# Side-chain replacements in a minibinder against a streptococcal acetyltransferase

The starting design is a 72-residue minibinder that lays two helices against its target, the [ribosomal protein bS18]-alanine N-acetyltransferase of Streptococcus.

Starting design: GLRMPEFDSAEDAFLFLMKAAREMIRNGIVENQEEMVALLLYLYKLRESDPEAAQAEIEEYAREFYEILARQ

Target: MIEVEEYRGQEELAPALYEILADVYTTSPWTVEQMERDLVQPETVYYLAKQGGDILGFLAVQQLADELEILQIAVKKDAQGQGIAGSLLDCIKSFAGSVFLEVRASNQRAKGLYERYGFEEIGRRKGYYHGPVEDAIVMKREKDER

Predicted complex (target, then binder):
Amino acid sequence: MIEVEEYRGQEELAPALYEILADVYTTSPWTVEQMERDLVQPETVYYLAKQGGDILGFLAVQQLADELEILQIAVKKDAQGQGIAGSLLDCIKSFAGSVFLEVRASNQRAKGLYERYGFEEIGRRKGYYHGPVEDAIVMKREKDER
Amino acid sequence: GLRMPEFDSAEDAFLFLMKAAREMIRNGIVENQEEMVALLLYLYKLRESDPEAAQAEIEEYAREFYEILARQ
């Protein structure tokens, strides 16, 4: 059984999350040290998808006022295809403010997932990513008017 | 290597500034994180009360932060 929980900042988590990023990206976008600094940010929240104590994926978000940015969402390759990324996104589904993210322009699977969660493309940053060079699509989920 | 972006809107400029600030914090080059957060909140609120002044300050800080990150 896979459970999602909010990380509360007491244990050394950075190496485990780095391992997930290194698995997903071949070369992690953040170093362990960068992960450590990010984990202690006052406005940053990490959600962990776990199975039997093993972390299979995570979602990192940061809030400023009534806006939220998705910093990272990653699921280990051997755990993908089980709805884990959606379960992580469910953690912020009820956030009333606007939510933002960037995604590689070529990543249609991620775009499709975000569109199902109410995100729409609002912009593009040319040449934003490297290894290889690629545009980022900026996506926004509008604040809740329900 | 980031390129300094052309900003399509005030919202786009602020989103870039926030991302740059986060990257600086993540790289360990921000001495006082509370002051950085306070600056971002100030600019966020200024957008509502004086959009033109906010945009000018946001773009100035975005340029400064970009230059700092580019030296990394």
């Amino acid at each position: 059984m896979i459970e999602v929980e909010e990380y509360r900042g007491q244990e050394e988590l950075a190496p485990a999350l780095y391992e997930i990023l290194a698995d997903v990206y071949t070369t992690s976008p953040w170093t362990v040290e960068q992960m450590e600094r990010d984990l202690v940010q006052p406005e940053t929240v990490y959600y962990l998808a776990k199975q039997g104590g093993d972390i299979l994926g995570f979602l990192a978000v940061q809030q400023l006022a009534d806006e939220l940015e998705i910093l990272q969402i990653a699921v280990k390759k051997d755990a993908q295809g089980q709805g884990i990324a959606g379960s992580l996104l469910d953690c912020i589904k009820s956030f009333a403010g606007s939510v933002f993210l960037e995604v590689r322009a070529s990543n249609q699977r991620a775009k499709g997932l975000y569109e199902r969660y109410g995100f729409e493309e609002i912009g593009r940053r040319k040449g934003y990513y490297h290894g290889p060079v690629e545009d980022a699509i900026v996506m926004k989920r509008e604040k809740d008017e329900r | 290597g980031l390129r300094m972006p052309e900003f399509d809107s005030a919202e786009d400029a602020f989103l870039f500034l926030m991302k740059a600030a986060r990257e600086m914090i993540r790289n360990g080059i921000v001495e006082n994180q509370e002051e950085m957060v306070a600056l971002l909140l100030y600019l966020y609120k200024l957008r509502e009360s004086d959009p033109e002044a906010a945009q000018a300050e946001i773009e100035e800080y975005a340029r400064e932060f970009y230059e700092i990150l580019a030296r990394q």

The binder's first helix supplies most of the interface. It runs from the target's Phe100 and Lys140, across strands bearing Leu64 and Glu69, to a target helix carrying Gln34 and Asp38. The second helix lies against target Leu64 and the adjoining loop.

All structures and binding effects described here are inferred by computation, and none has been measured. Each design makes one replacement in the incumbent, the best binder so far, and is compared with it.

## 1. p.Tyr44Asn

Q: What happens when p.Tyr44Asn puts a small amide in place of an aromatic ring on the second helix?

A: Predicted affinity decreases. Binder Tyr44 rests against target Ala65 and Glu67 and hydrogen-bonds to Asp66. The variant cannot be placed reliably on the target, so its contacts are unknown, but asparagine may be too short to do the same work. The starting design remains the incumbent.

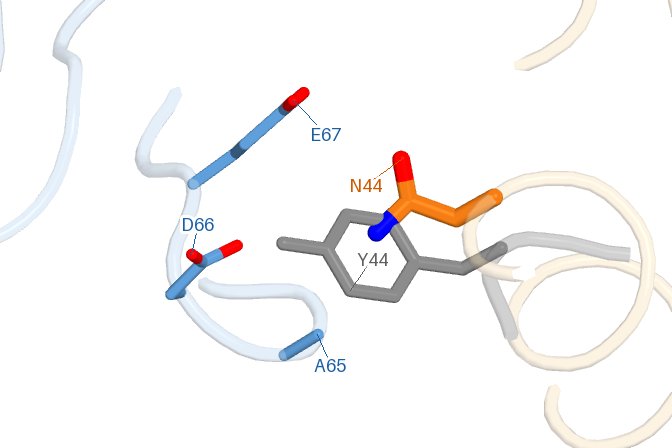
Close-up of p.Tyr44Asn, with the old side chain in gray, the new one in orange and target Ala65, Asp66 and Glu67 in blue. Here and below, any dashes link polar atoms that lie close in one sampled model; the description keeps to bonds found in a majority of the models.

## 2. p.Arg26Gln

Q: How does the design fare when p.Arg26Gln removes a positive charge late in the first helix?

A: Computed binding goes down. Binder Arg26 touches target Trp30 and Gln34, makes a backbone hydrogen bond with Arg37 and forms a salt bridge with Asp38. The glutamine variant's position is uncertain, though a shorter, neutral side chain could not keep that charge pairing. Arginine stays.

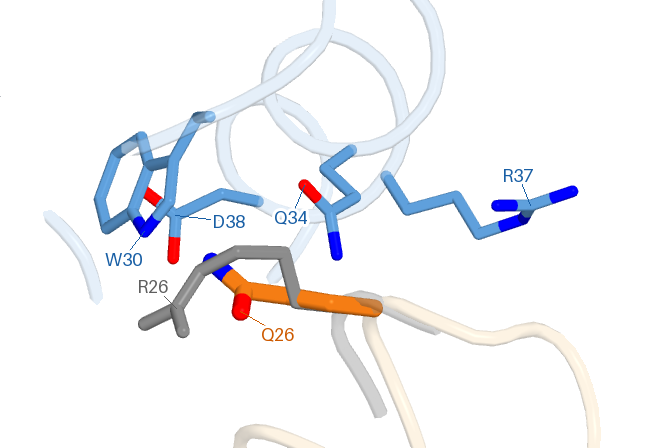
The p.Arg26Gln site with target Trp30, Gln34, Arg37 and Asp38.

## 3. p.Asp12Leu

Q: Early in the first helix, p.Asp12Leu exchanges an acid for a hydrophobic side chain. What follows?

A: The replacement is predicted to strengthen binding. Binder Asp12 forms a salt bridge with target Arg125, whereas leucine settles against target Ile122 and Val138. Covering these nonpolar side chains is probably worth more than the lost ion pair, which has to compete with water. This design becomes the incumbent.

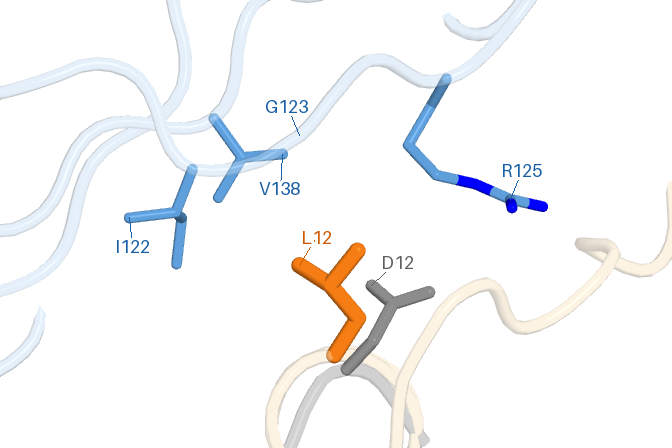
The p.Asp12Leu site with target Ile122, Gly123, Arg125 and Val138.

## 4. p.Leu12Tyr

Q: What does p.Leu12Tyr do by bringing an aromatic ring to the same position?

A: Its predicted effect is negative. Tyrosine still touches target Ile122 and adds a hydrogen bond to its backbone, but loses Val138. Elsewhere, binder Glu11 no longer nestles against target Lys140, and binder Gln33 loses its hydrogen bond to target Gln41. Leucine's compact, branched shape seems to fit this patch better, and it is kept.

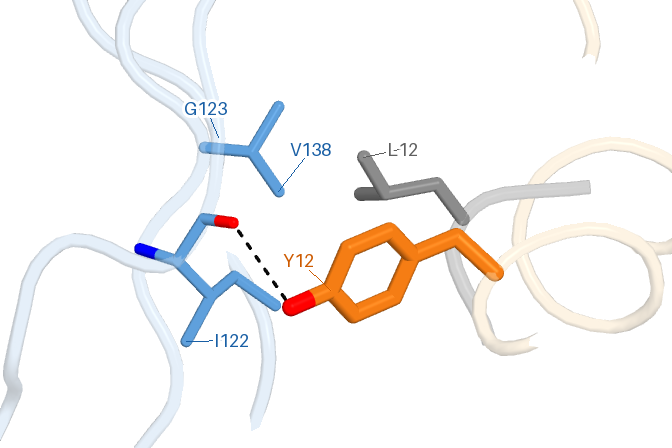
The p.Leu12Tyr site with target Ile122, Gly123 and Val138.

## 5. p.Tyr44Lys

Q: How does a positive charge on the second helix, introduced by p.Tyr44Lys, affect the design?

A: It is predicted to weaken binding. Lysine might seem a natural partner for target Asp66 and Glu67, both contacted by the tyrosine, yet modelling yields no trustworthy arrangement of the complex. Since asparagine also falls short here, the broad ring and its hydroxyl probably matter. The incumbent keeps Tyr44.

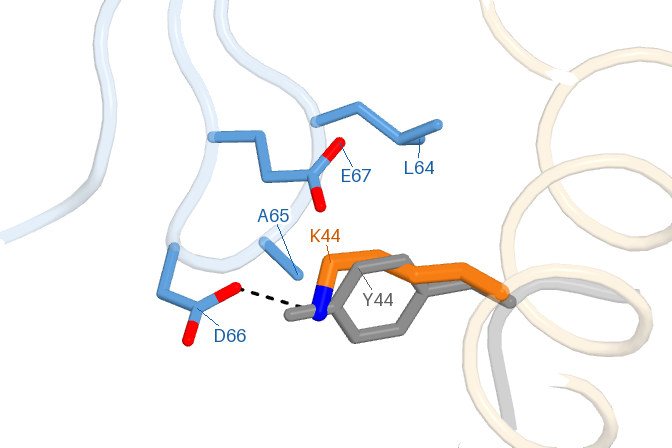
The p.Tyr44Lys site with target Leu64, Ala65, Asp66 and Glu67.

## 6. p.Glu6Gln

Q: What comes of p.Glu6Gln, which neutralizes an acid in the loop before the first helix?

A: Computed binding is about the same. Binder Glu6 makes a backbone hydrogen bond with target Arg125, while glutamine has no lasting partner. Binder Phe16 also loses touch with target Tyr128. Neither interaction appears to contribute much, and the replacement is not carried forward.

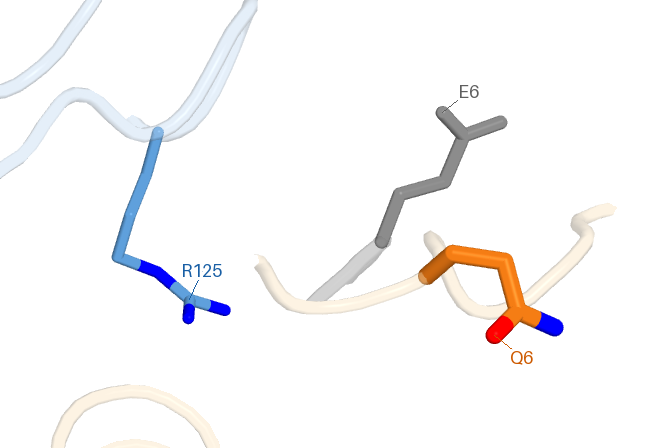
The p.Glu6Gln site with target Arg125.

## 7. p.Leu2Ala

Q: Near the binder's amino terminus, p.Leu2Ala trims a loop side chain. What is the effect?

A: Predicted affinity increases. Neither leucine nor alanine keeps up any contact with the target, so the contacts do not explain the gain. This design becomes the incumbent, carrying Ala2 along with Leu12.

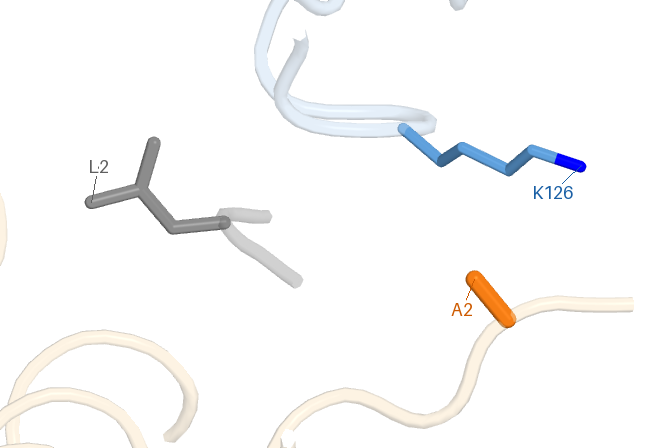
The p.Leu2Ala site with target Lys126, the old binder superimposed on the new pose.

## 8. p.Arg47Val

Q: What happens when p.Arg47Val places a short, branched side chain in the second helix?

A: Computed binding goes down sharply. Binder Arg47 forms a salt bridge with target Glu67, whereas valine engages nothing on the target. Binder Phe16 also parts from target Tyr128 and Val138, and new contacts with target Gly123 and Ala65 do not compensate. The lost charge pair is a likely cause, perhaps compounded by valine's low helix propensity. Arginine is retained.

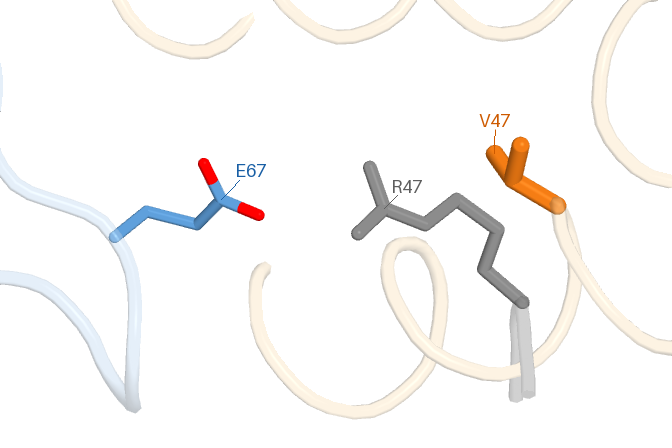
The p.Arg47Val site with target Glu67.

## 9. p.Met18Lys

Q: In the middle of the first helix, p.Met18Lys trades a nonpolar side chain for a charged one. How does the design fare?

A: The replacement is predicted to boost binding greatly. Binder Met18 leans on target Leu64, while lysine forms a salt bridge with target Glu69. Binder Leu12 and Arg22 gain backbone hydrogen bonds with target Arg125 and Gln41 respectively, although binder Phe16 loses contacts.

The target's Glu67 and Glu69 make this strand acidic, so a flexible, positive side chain plausibly suits it, and the accompanying adjustments may help too. Lys18 joins Ala2 and Leu12 in the new incumbent.

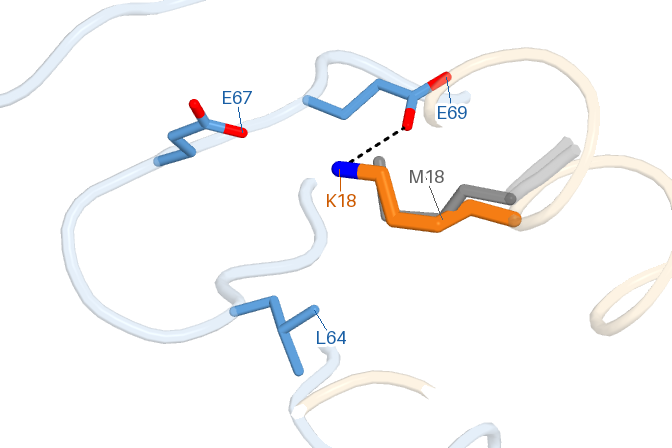
The p.Met18Lys site with target Leu64, Glu67 and Glu69.

## 10. p.Lys18Phe

Q: What if p.Lys18Phe installs a large hydrophobic ring at that position?

A: Predicted affinity decreases. Phenylalanine lies against target Gln62 and Leu64 but cannot form the salt bridge with Glu69. The backbone hydrogen bonds that arrived with lysine disappear, while binder Phe7 and Phe16 pick up contact with target Arg125. With both methionine and phenylalanine ranking below lysine, charge pairing appears more useful here than nonpolar contact. Lysine stays.

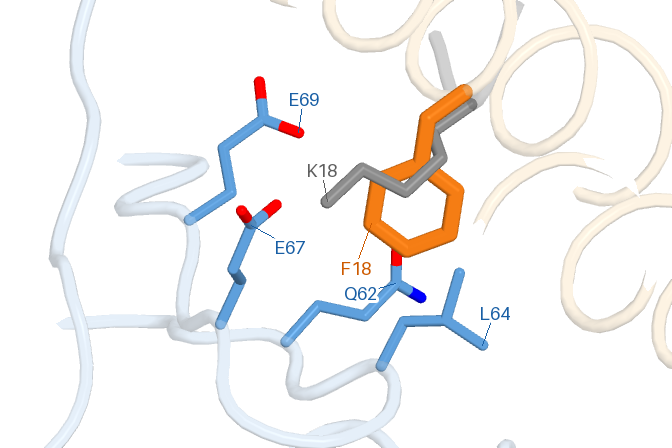
The p.Lys18Phe site with target Gln62, Leu64, Glu67 and Glu69.

## 11. p.Leu41Met

Q: On the second helix, p.Leu41Met swaps one hydrophobic side chain for another. What results?

A: The predicted effect is roughly neutral. Methionine preserves leucine's contact with target Leu64 and also reaches Ala65, while binder Lys18 gains a salt bridge with target Glu67. Either side chain seems to cover this spot adequately, and the added contacts bring no clear benefit. The incumbent is unchanged.

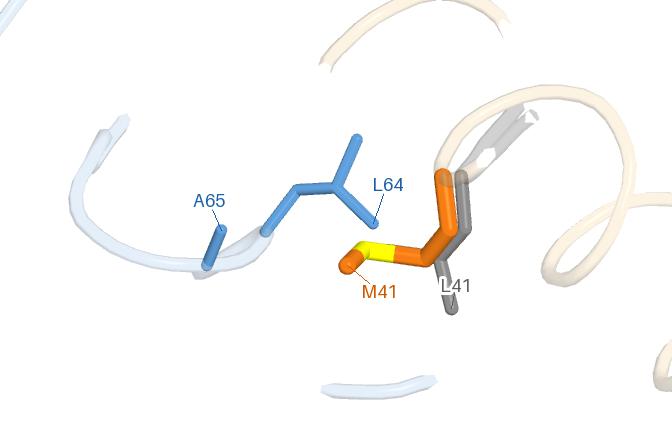
The p.Leu41Met site with target Leu64 and Ala65.

## 12. p.Lys19Trp

Q: How does the design respond when p.Lys19Trp puts a bulky indole on the first helix?

A: Predicted affinity hardly moves. In the incumbent, Lys19 lies against target Tyr128 and hydrogen-bonds to it, and tryptophan does both as well. Other contacts shift, with target Leu64 losing binder Phe14 but gaining binder Lys18 and Tyr44. A positive charge seems dispensable at position 19 in this setting, but tryptophan offers no advantage and is not adopted.

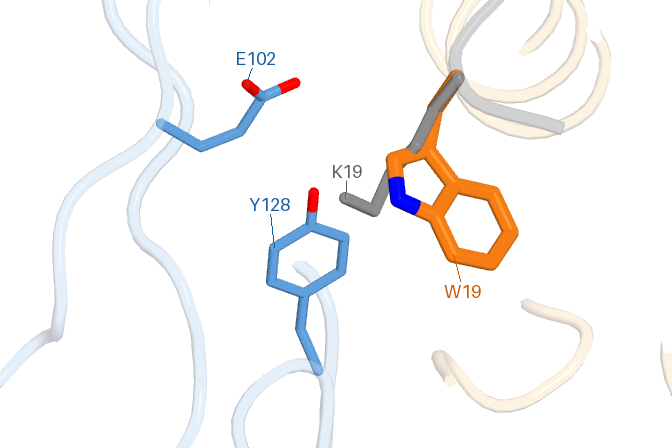
The p.Lys19Trp site with target Glu102 and Tyr128.

## 13. p.Asn27Tyr

Q: What is the effect of p.Asn27Tyr, which enlarges a side chain at the end of the first helix?

A: Computed binding stays about level. Binder Asn27 hydrogen-bonds to target Gln34, and tyrosine instead rests against that residue. The interactions may be of similar worth, or both may count for little at this end of the interface. Asparagine remains.

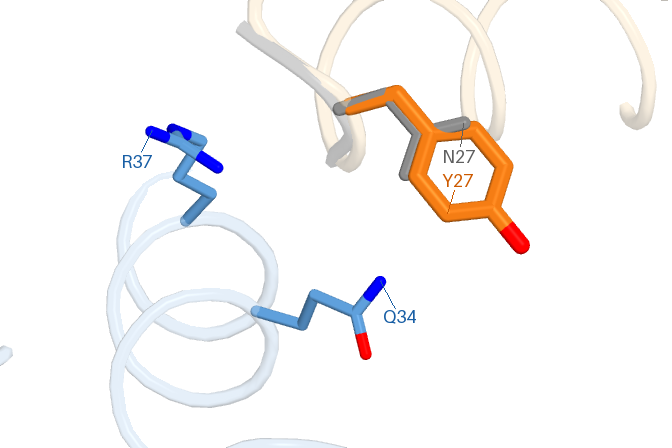
The p.Asn27Tyr site with target Gln34 and Arg37.

## 14. p.Arg22Met

Q: With p.Arg22Met, a first-helix side chain stays long but loses its charge. What happens?

A: The change is predicted to diminish binding. Binder Arg22 forms a salt bridge with target Glu69, hydrogen-bonds to Gln62, makes a backbone hydrogen bond with Gln41 and touches Leu71. Methionine merely lies against target Gln62, and binder Ile25 and Val37 lose contact with target Pro42. Arginine's guanidinium group probably anchors a polar network that methionine cannot sustain, and the incumbent stands.

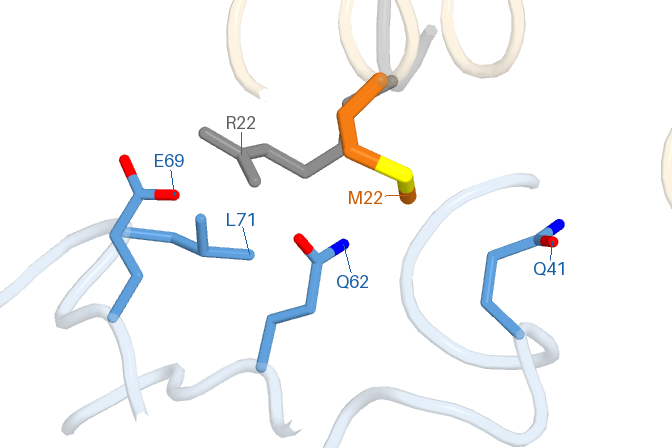
The p.Arg22Met site with target Gln41, Gln62, Glu69 and Leu71.

## 15. p.Asn27Glu

Q: What follows when p.Asn27Glu adds a negative charge at the end of the first helix?

A: Predicted affinity is essentially unchanged. Glutamate hydrogen-bonds to target Gln34, as asparagine does. Together with the tyrosine result, this suggests a position tolerant of differences in both size and charge. The incumbent keeps Asn27.

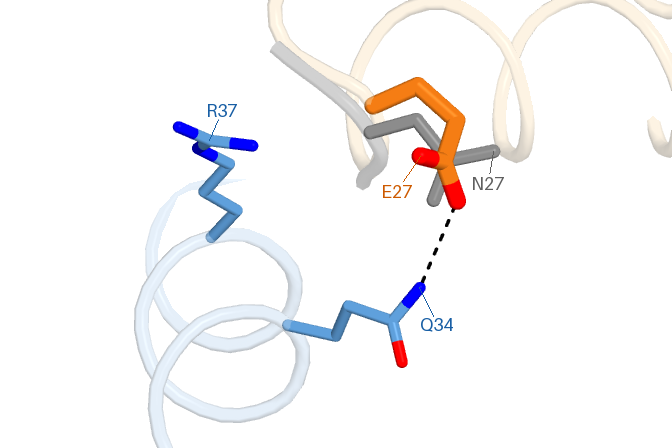
The p.Asn27Glu site with target Gln34 and Arg37.

## 16. p.Phe14Val

Q: How does the design fare when p.Phe14Val makes a hydrophobic residue on the first helix smaller?

A: The predicted effect is strongly negative. Binder Phe14 presses against target Leu64, while valine makes no persistent contact with the target. Binder Leu12 and Tyr44 also lose their hydrogen bonds with target Arg125 and Asp66 respectively, though some contacts form elsewhere. The ring may both cover the target's leucine and help seat the helices, a job for which valine seems too small. Phenylalanine is kept.

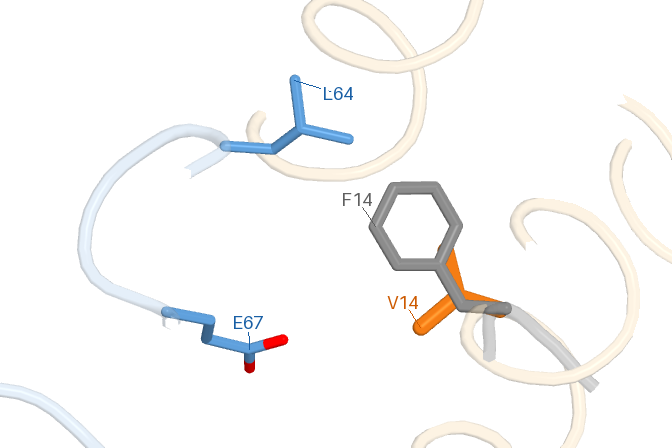
The p.Phe14Val site with target Leu64 and Glu67.

## 17. p.Lys19Gly

Q: What happens when p.Lys19Gly removes a first-helix side chain altogether?

A: Computed binding goes down. Glycine gives up the contact and hydrogen bond with target Tyr128 that lysine and tryptophan both provide. Binder Leu12 loses its backbone hydrogen bond with target Arg125, and binder Ile25 separates from target Pro42. The position probably needs a side chain that reaches the tyrosine, and glycine's flexibility may also loosen the helix. Lysine stays.

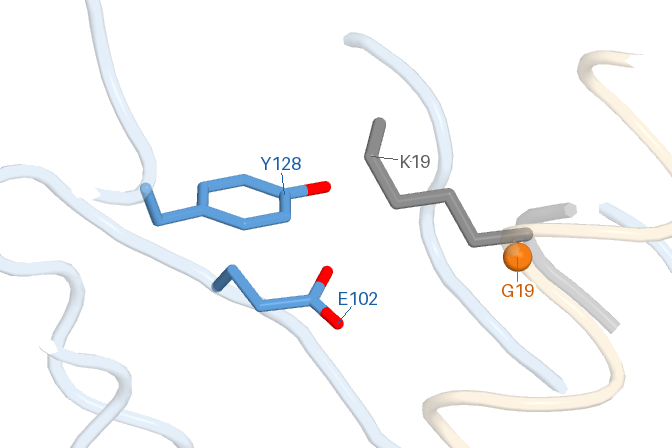
The p.Lys19Gly site with target Glu102 and Tyr128.

## The best design overall

Design 9 ranks highest in the series. It combines p.Leu2Ala, p.Asp12Leu and p.Met18Lys, and its predicted binding is far stronger than that of the starting design.

Final design: GARMPEFDSAELAFLFLKKAAREMIRNGIVENQEEMVALLLYLYKLRESDPEAAQAEIEEYAREFYEILARQ

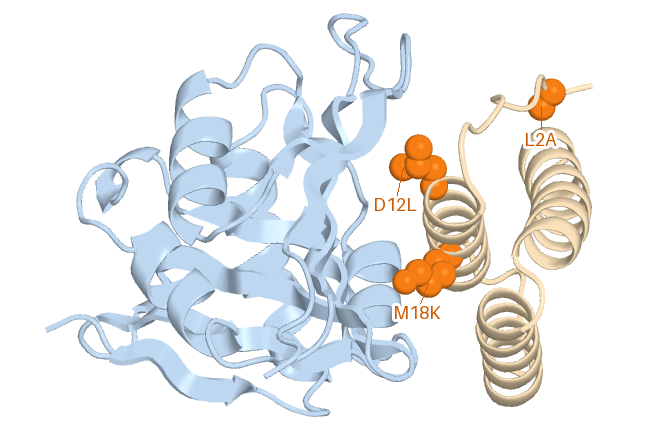
The whole final complex, with the target in pale blue, the binder in pale orange and side chains that differ from the start as orange spheres.

## What this target wants from a binder

The predictions favor long, positive side chains facing the target's acids: binder Lys18 and Arg22 at target Glu69, binder Arg47 at target Glu67, and binder Arg26 at target Asp38. They also favor well-fitted nonpolar and aromatic groups: binder Leu12 on target Ile122 and Val138, binder Phe14 on target Leu64, and binder Tyr44 along target Ala65 to Glu67.

There is more freedom elsewhere. Binder position 19 accepts lysine or tryptophan, both of which reach target Tyr128. Position 41 takes leucine or methionine, and positions 6 and 27 tolerate the replacements tried. Alanine is favored over leucine at position 2, for reasons the contacts do not reveal.

The predictions argue against neutralizing binder positions 18, 22, 26 or 47, giving up the rings at 14 and 44, placing aspartate or tyrosine at 12, or using glycine at 19.